# Minibinder changes against an archaeal PUA-like domain protein

The target was the rRNA small subunit methyltransferase F RNA-binding PUA-like domain-containing protein from a Candidatus Woesearchaeota archaeon, possibly represented by just one domain.

Target sequence: MSGLRNLKVLKSKEVKEIKQLIEKQFGAVVEGNLVFFLNTKENKIFISNQDIGLINFNDFNVNSIGLYLGELYNNEFRPSVEGAQLIAKTATKNILEVSREEALQYLQGKDIEKQTELQGFIILKCGSDIIGSTRKKEGKLLNFFPKQRRLPESVA

Starting minibinder, 88 residues: MKRVRLTLRQIGEEVYELEIQIDGGEPKRRVISEEDLVEGGMRFMLEQGLDNPIRAVLHLVKLLDKHDFALEFGPNEVTLDFEFSDEN

Backbone model:
Amino acid sequence: MSGLRNLKVLKSKEVKEIKQLIEKQFGAVVEGNLVFFLNTKENKIFISNQDIGLINFNDFNVNSIGLYLGELYNNEFRPSVEGAQLIAKTATKNILEVSREEALQYLQGKDIEKQTELQGFIILKCGSDIIGSTRKKEGKLLNFFPKQRRLPESVA
Amino acid sequence: MKRVRLTLRQIGEEVYELEIQIDGGEPKRRVISEEDLVEGGMRFMLEQGLDNPIRAVLHLVKLLDKHDFALEFGPNEVTLDFEFSDEN
Repeated sequence: MSGLRNLKVLKSKEVKEIKQLIEKQFGAVVEGNLVFFLNTKENKIFISNQDIGLINFNDFNVNSIGLYLGELYNNEFRPSVEGAQLIAKTATKNILEVSREEALQYLQGKDIEKQTELQGFIILKCGSDIIGSTRKKEGKLLNFFPKQRRLPESVA
Repeated sequence: MKRVRLTLRQIGEEVYELEIQIDGGEPKRRVISEEDLVEGGMRFMLEQGLDNPIRAVLHLVKLLDKHDFALEFGPNEVTLDFEFSDEN
């Protein structure tokens, strides 16, 4: 229950700024009647469907809403796994295809050794699947896959 | 293409039940510890014919994130409905 104390419902101006970052970085539009939350401790953005009222805890339907969208980082927006999937639906740039092997390495928590001319945060795609986001650093694509969700490395 | 319903129930401290229903068929269930949620959940999905490890993990992560959010706001059970293929 401690997490609830750190959630702030964002106002229209704050929501607009986040949507502008997403549009600038990915050419994407986050549509819908959504409520945005900021976890003030972690700078993480969550969204939920506004149609279930203005935060009715007894009637909140998590089966159709409620997702971690991403994190605010140095005036940029870093999508989460599910956030990247949502953003990719309308994204026009900064999407990079990876191989099945590269995708598996990413899910295991490894950086991907892959060259790209793309800059900033990049959404990773394997076929029709969006696996998360990355950023290029020193010739590698950094791993941001959630630590607690990582597959174990195979035993050699 | 399969139509899948995944349900995650917290049935105890660090103990969960993962339920899979495919194409409206008989639901299958497995009790999984928190430590083994991702690998154990993935292997359970593969056993049920959802034979794409990448896609299985991505759906599990989504389900787990919804569960984490639900713990802050409500029920001890979350469900994810989706279409699954082994295509990558």

The site ran from target Leu4, Leu7 and Phe46, past the loop around Val62, to Leu107, Asp129, Arg149 and Leu151. The binder met it mostly with its second helix. All structures and outcomes here were computed, and none was tested in the laboratory.

## Round 1: p.Glu72Met

The change p.Glu72Met was expected to enhance affinity over the starting design. In the binder's second helix, Glu72 had only grazed target Gly3, Leu4 and Leu7, whereas methionine settled against Gly3, Leu7, Asn39 and Phe46. A flexible, uncharged side chain probably suited this largely nonpolar patch better than a carboxylate. The variant became the running best.

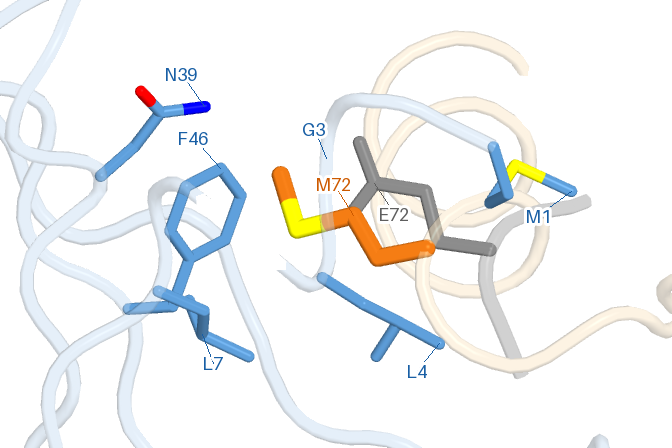
Binder p.Glu72Met near target Gly3, Leu7, Asn39 and Phe46, with the old side chain gray, the new one orange and target residues blue. In every panel, a dashed line is a polar contact in that particular model; the text counts only contacts that most of the models share.

## Round 2: p.Asp65Leu

With p.Asp65Leu, affinity was expected to fall sharply. Binder Asp65, midway along the second helix, had formed a salt bridge with target Arg149 and rested against Tyr68. Leucine, similar in size but uncharged, found no lasting partner, which suggested that the charge pair mattered. The change was dropped.

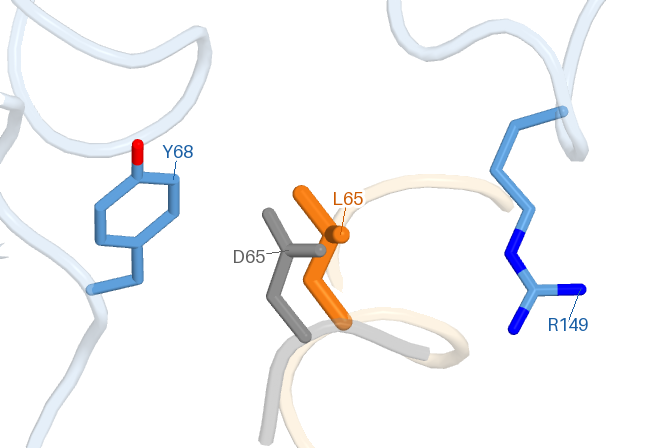
Binder p.Asp65Leu with target Tyr68 and Arg149.

## Round 3: p.Asp65Asn and p.Ala70Glu

Together, p.Asp65Asn and p.Ala70Glu were expected to reduce affinity greatly. Binder Asn65 hydrogen-bonded to target Glu82 and Arg149 but could not form a salt bridge. Further along the helix, Ala70 had sat against target Val62, while glutamate merely brushed Asn63, Ser64 and Gly66. Either loss could have been responsible, and neither change was kept.

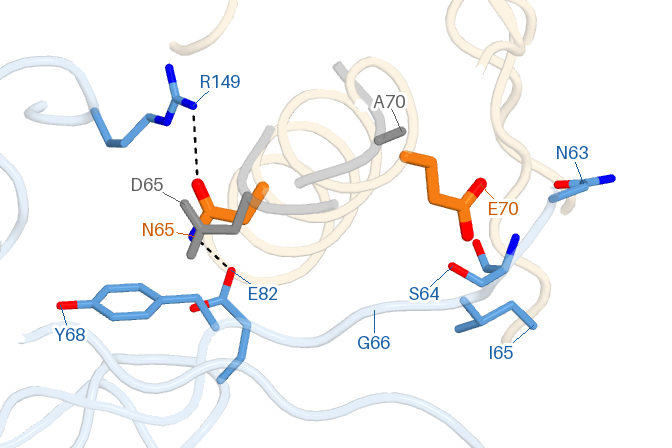
Binder p.Asp65Asn and p.Ala70Glu with target Asn63, Ser64, Gly66, Glu82 and Arg149.

## Round 4: p.Val57Ala and p.His59Tyr

The pair p.Val57Ala and p.His59Tyr was expected to enhance affinity. In the second helix, Val57 had touched target Leu107 and Leu151, and alanine retained only Leu151. Binder position 59 made no persistent target contact with either side chain. Elsewhere, binder Glu39 and Asn88 gained hydrogen bonds to target Ser154 and Arg100, though Lys62 lost one to target Gln85. The smaller residue may have let the helix seat differently, but neither change was tested alone. Both joined Met72 in the running best.

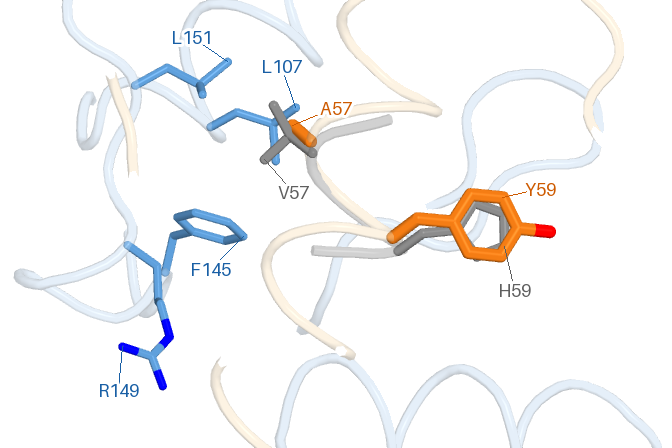
Binder p.Val57Ala and p.His59Tyr with target Leu107, Phe145, Arg149 and Leu151.

## Round 5: p.Pro53Arg and p.Phe69Ile

Combining p.Pro53Arg with p.Phe69Ile left predicted affinity about the same. At the start of the second helix, arginine reached target Ala156, where proline had had no regular partner. Binder Ile69 preserved phenylalanine's contacts with target Phe46 and Gly66 and added Leu67 and Tyr68, so an aromatic ring seemed dispensable there. The running best stood.

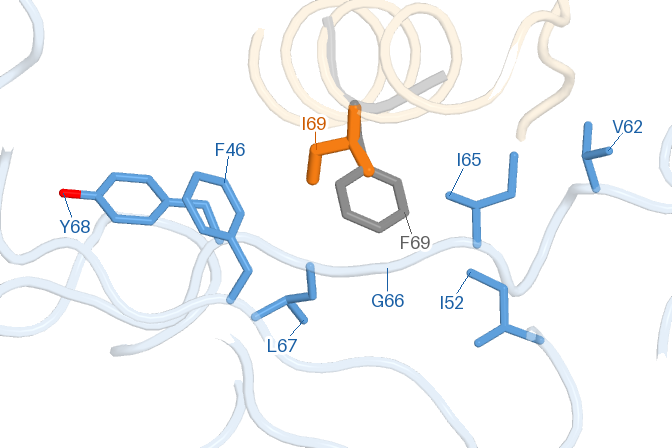
Binder p.Phe69Ile with target Phe46, Gly66, Leu67 and Tyr68.

## Round 6: p.Lys66Ala and p.Phe73Gln

No appreciable change in affinity was expected from p.Lys66Ala with p.Phe73Gln. Alanine gave up the hydrogen bonds from binder Lys66 to the backbone of target Val62 and Asn63. Near the helix's end, Phe73 had nestled among target Leu4, Leu7, Ile52 and Phe60, while glutamine lay against Phe57. The contacts did not explain why these losses were tolerated. The pair was set aside.

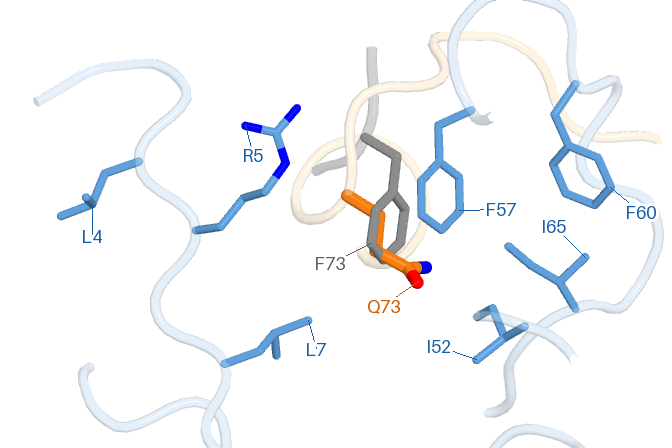
Binder p.Phe73Gln with target Leu4, Leu7, Ile52, Phe57 and Phe60.

## Round 7: p.Gly41Ser

On its own, p.Gly41Ser was expected to leave affinity essentially unchanged. Neither glycine nor serine at this position in the binder's first helix engaged the target, so the added hydroxyl presumably had little to offer. Gly41 stayed.

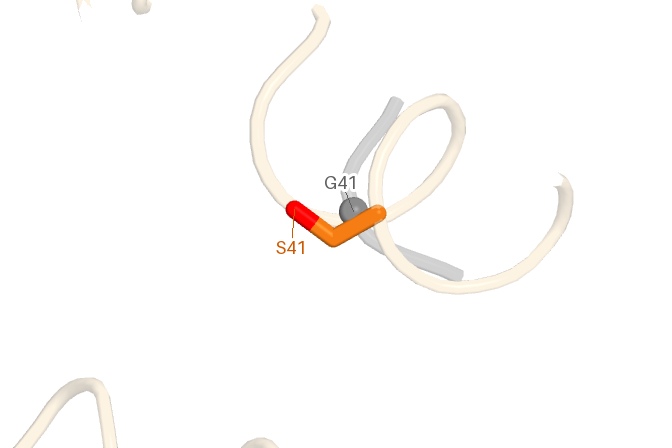
Binder p.Gly41Ser, with no target residue near enough to draw.

## Round 8: p.Glu39Asp and p.Leu64Phe

The changes p.Glu39Asp and p.Leu64Phe were expected to reduce affinity. From the first helix, Glu39 had touched target Pro152 and Val155 and hydrogen-bonded to Ser154, but the shorter aspartate reached only Pro152. In the second helix, Phe64 still leaned on target Arg149 but lacked the backbone hydrogen bond seen with leucine. Lost reach or added bulk could have explained the result, and both changes were discarded.

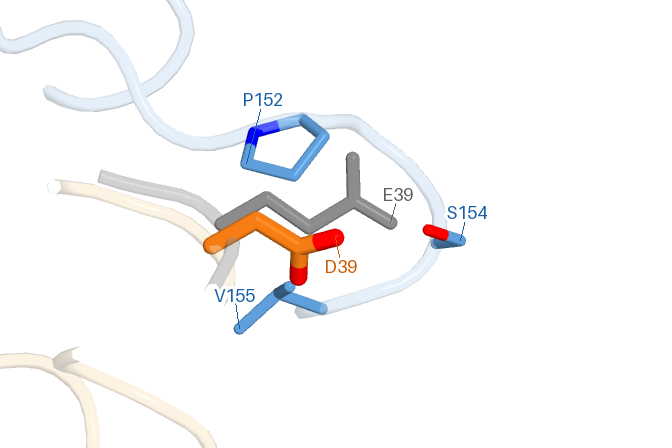
Binder p.Glu39Asp with target Pro152, Ser154 and Val155.

## Round 9: p.Arg55Glu and p.Asn88Lys

For p.Arg55Glu with p.Asn88Lys, a large reduction in affinity was expected. Early in the second helix, Arg55 had formed a salt bridge with target Asp129 and a hydrogen bond with Ser128. The binder's terminal Asn88 had hydrogen-bonded to target Arg100. Neither replacement held any of these contacts, plausibly because each carried the same charge as the former partner, Asp129 or Arg100. Neither was retained.

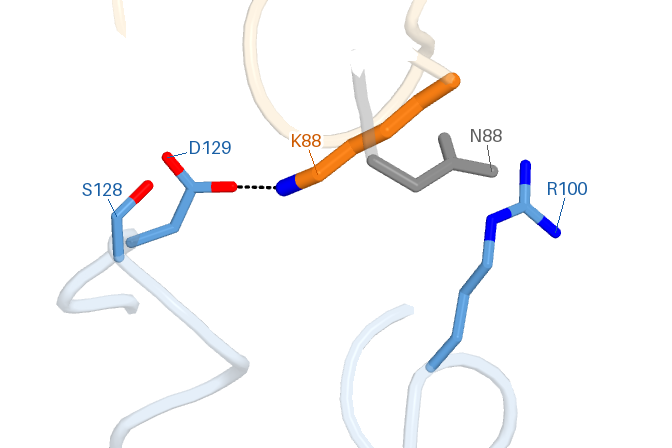
Binder p.Asn88Lys with target Arg100, Ser128 and Asp129.

## Round 10: p.Phe69Tyr and p.Phe73Tyr

Predicted affinity held roughly level with p.Phe69Tyr and p.Phe73Tyr. Binder Tyr69 stayed against target Phe46 and exchanged Gly66 for Tyr68. Tyr73 left phenylalanine's nonpolar cluster and only skimmed target Phe60 and Asn61. The binder also shifted, bringing its Leu71 against target Ile65, which may have offset the loss. The running best was unchanged.

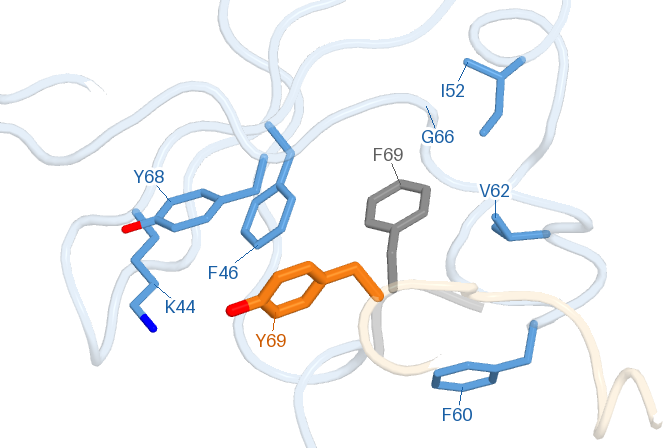
Binder p.Phe69Tyr with target Phe46, Gly66 and Tyr68.

## Round 11: p.Leu64Ala and p.Asp65Lys

Introducing p.Leu64Ala and p.Asp65Lys was expected to reduce affinity severely. Both original binder residues had engaged target Arg149, through packing and a backbone hydrogen bond at 64 and a salt bridge at 65. The variant could not be placed reliably on the target, so its contacts were unknown. Repulsion between lysine and Arg149 was a plausible cause, though lost leucine packing may have contributed. The pair was rejected.

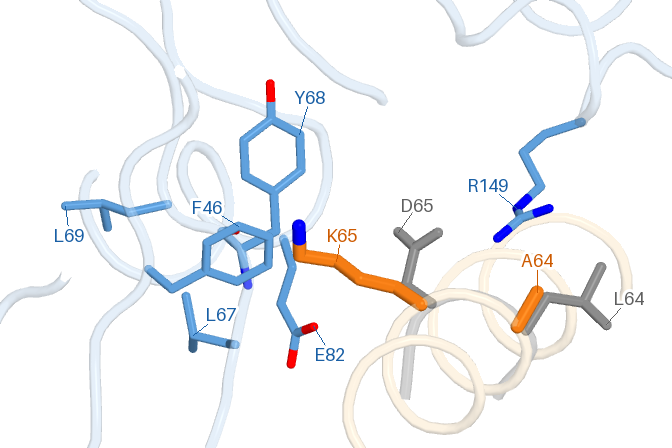
Binder p.Leu64Ala and p.Asp65Lys, overlaid on the earlier design's pose, with target Tyr68, Glu82 and Arg149.

## Round 12: p.Asn52Asp and p.Lys66His

The combination of p.Asn52Asp and p.Lys66His made little difference to expected affinity. In the loop before the second helix, Asp52 turned a glancing contact with target Arg100 into a salt bridge, but lay near the like-charged Asp129, and binder Asn88 lost its bond to Arg100. Binder His66 traded lysine's hydrogen bonds for others to target Ser64, Gly66 and Glu82. Gains and losses may have cancelled, and neither change was adopted.

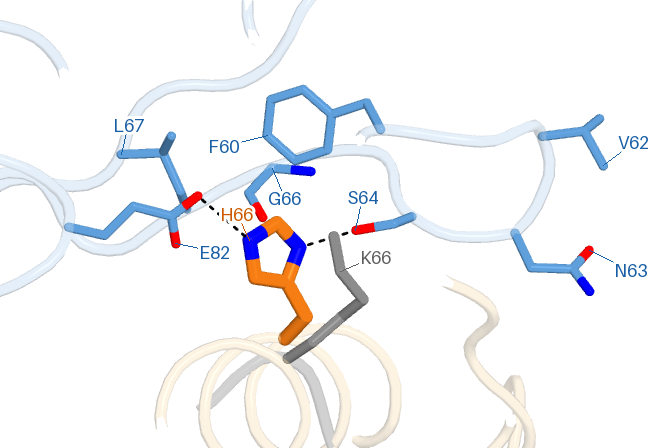
Binder p.Lys66His with target Val62, Asn63, Ser64, Gly66 and Glu82.

## Round 13: p.Arg55Ile and p.Lys66Met

Pairing p.Arg55Ile with p.Lys66Met was expected to reduce affinity substantially. Binder Ile55 still touched target Asp129 but lost the salt bridge and the hydrogen bond to Ser128. Met66 only grazed the target loop that lysine had bonded to. Because other replacements of Lys66 had been tolerated, losing Arg55 was the likelier cause. Both changes were dropped.

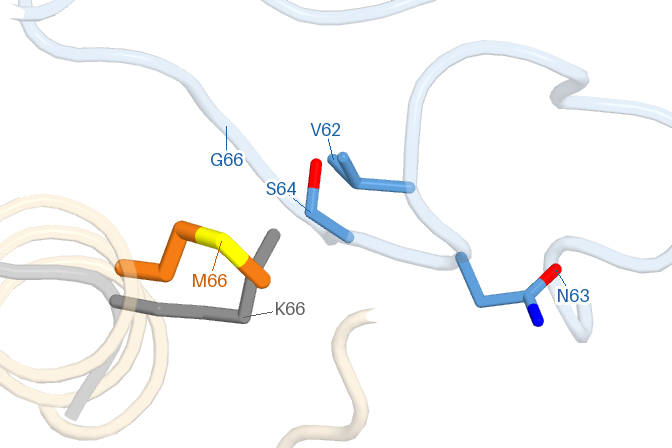
Binder p.Lys66Met with target Val62, Asn63, Ser64 and Gly66.

## Round 14: p.Lys66Ala and p.Asp86Asn

Made together, p.Lys66Ala and p.Asp86Asn were expected to enhance affinity. Binder Ala66 relinquished lysine's hold on target Val62 and Asn63, and position 86, in the binder's tail, had no stable target contact before or after. Binder Val61 and Asp65 gained contacts with target Val81 and Glu82 respectively, but these had also appeared without benefit in round 6, leaving the gain unexplained. Both changes entered the running best.

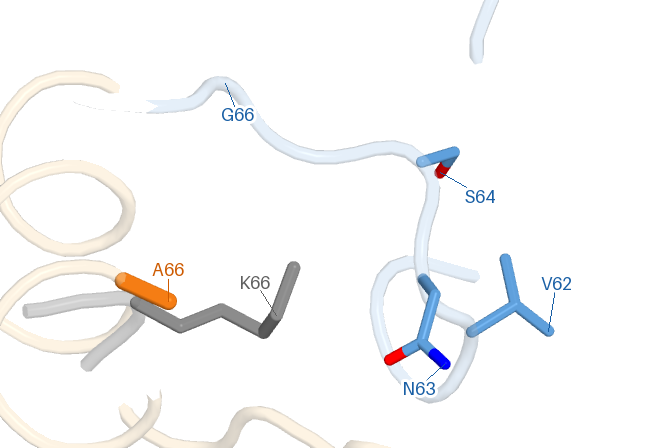
Binder p.Lys66Ala with target Val62, Asn63, Ser64 and Gly66.

## Round 15: p.Asn52His

With p.Asn52His, expected affinity stayed much as it was. This binder loop position swapped a faint contact with target Arg100 for an equally faint one with Asp129, probably too peripheral to matter. Asn52 remained.

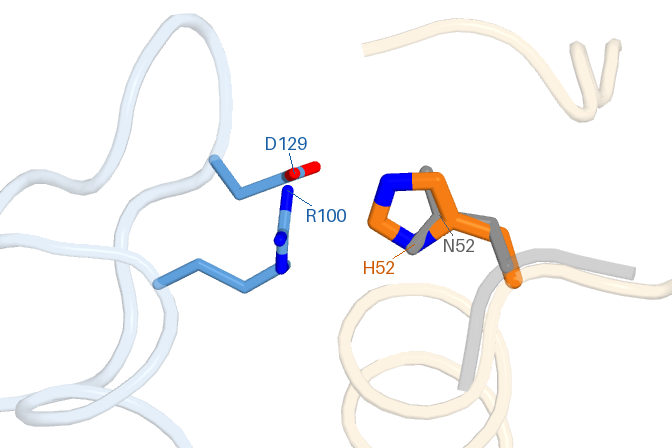
Binder p.Asn52His with target Arg100 and Asp129.

## The final design

The overall best came from round 14 and carried p.Val57Ala, p.His59Tyr, p.Lys66Ala, p.Glu72Met and p.Asp86Asn. Its interface was modelled with confidence, and it was expected to have far higher affinity than the starting design.

Final sequence: MKRVRLTLRQIGEEVYELEIQIDGGEPKRRVISEEDLVEGGMRFMLEQGLDNPIRAALYLVKLLDAHDFALMFGPNEVTLDFEFSNEN

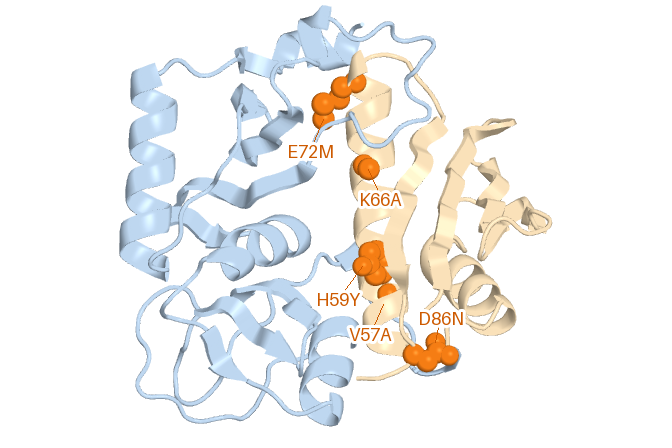
The final complex, with the target pale blue, the binder pale orange and side chains that differ from the start as orange spheres.

## What the target wants from a binder

The predictions favored a second helix with charges complementary to the target: aspartate at 65 for target Arg149, which binder Asp68 also paired with, and arginine at 55 for target Asp129 and Ser128. Every variant that neutralized or reversed the charge at 55 or 65 fared far worse, although only p.Asp65Leu was tested alone.

Nonpolar binder residues supplied the packing. Ile54, Leu58 and Val61 were never varied but covered target Leu107, Ile131 and Phe145, and methionine was favored over glutamate at 72, beside target Leu7. Small residues at 57 and 66 were part of improved pairs, while 69 and 73 tolerated substitution in the combinations tried.

On evidence from paired changes only, the predictions also favored keeping binder Glu39 long enough to reach target Ser154, and retaining Leu64 and Ala70. Above all, they argued against removing the salt bridges at 55 and 65 or placing like charges opposite target Arg149 and Asp129 at those positions.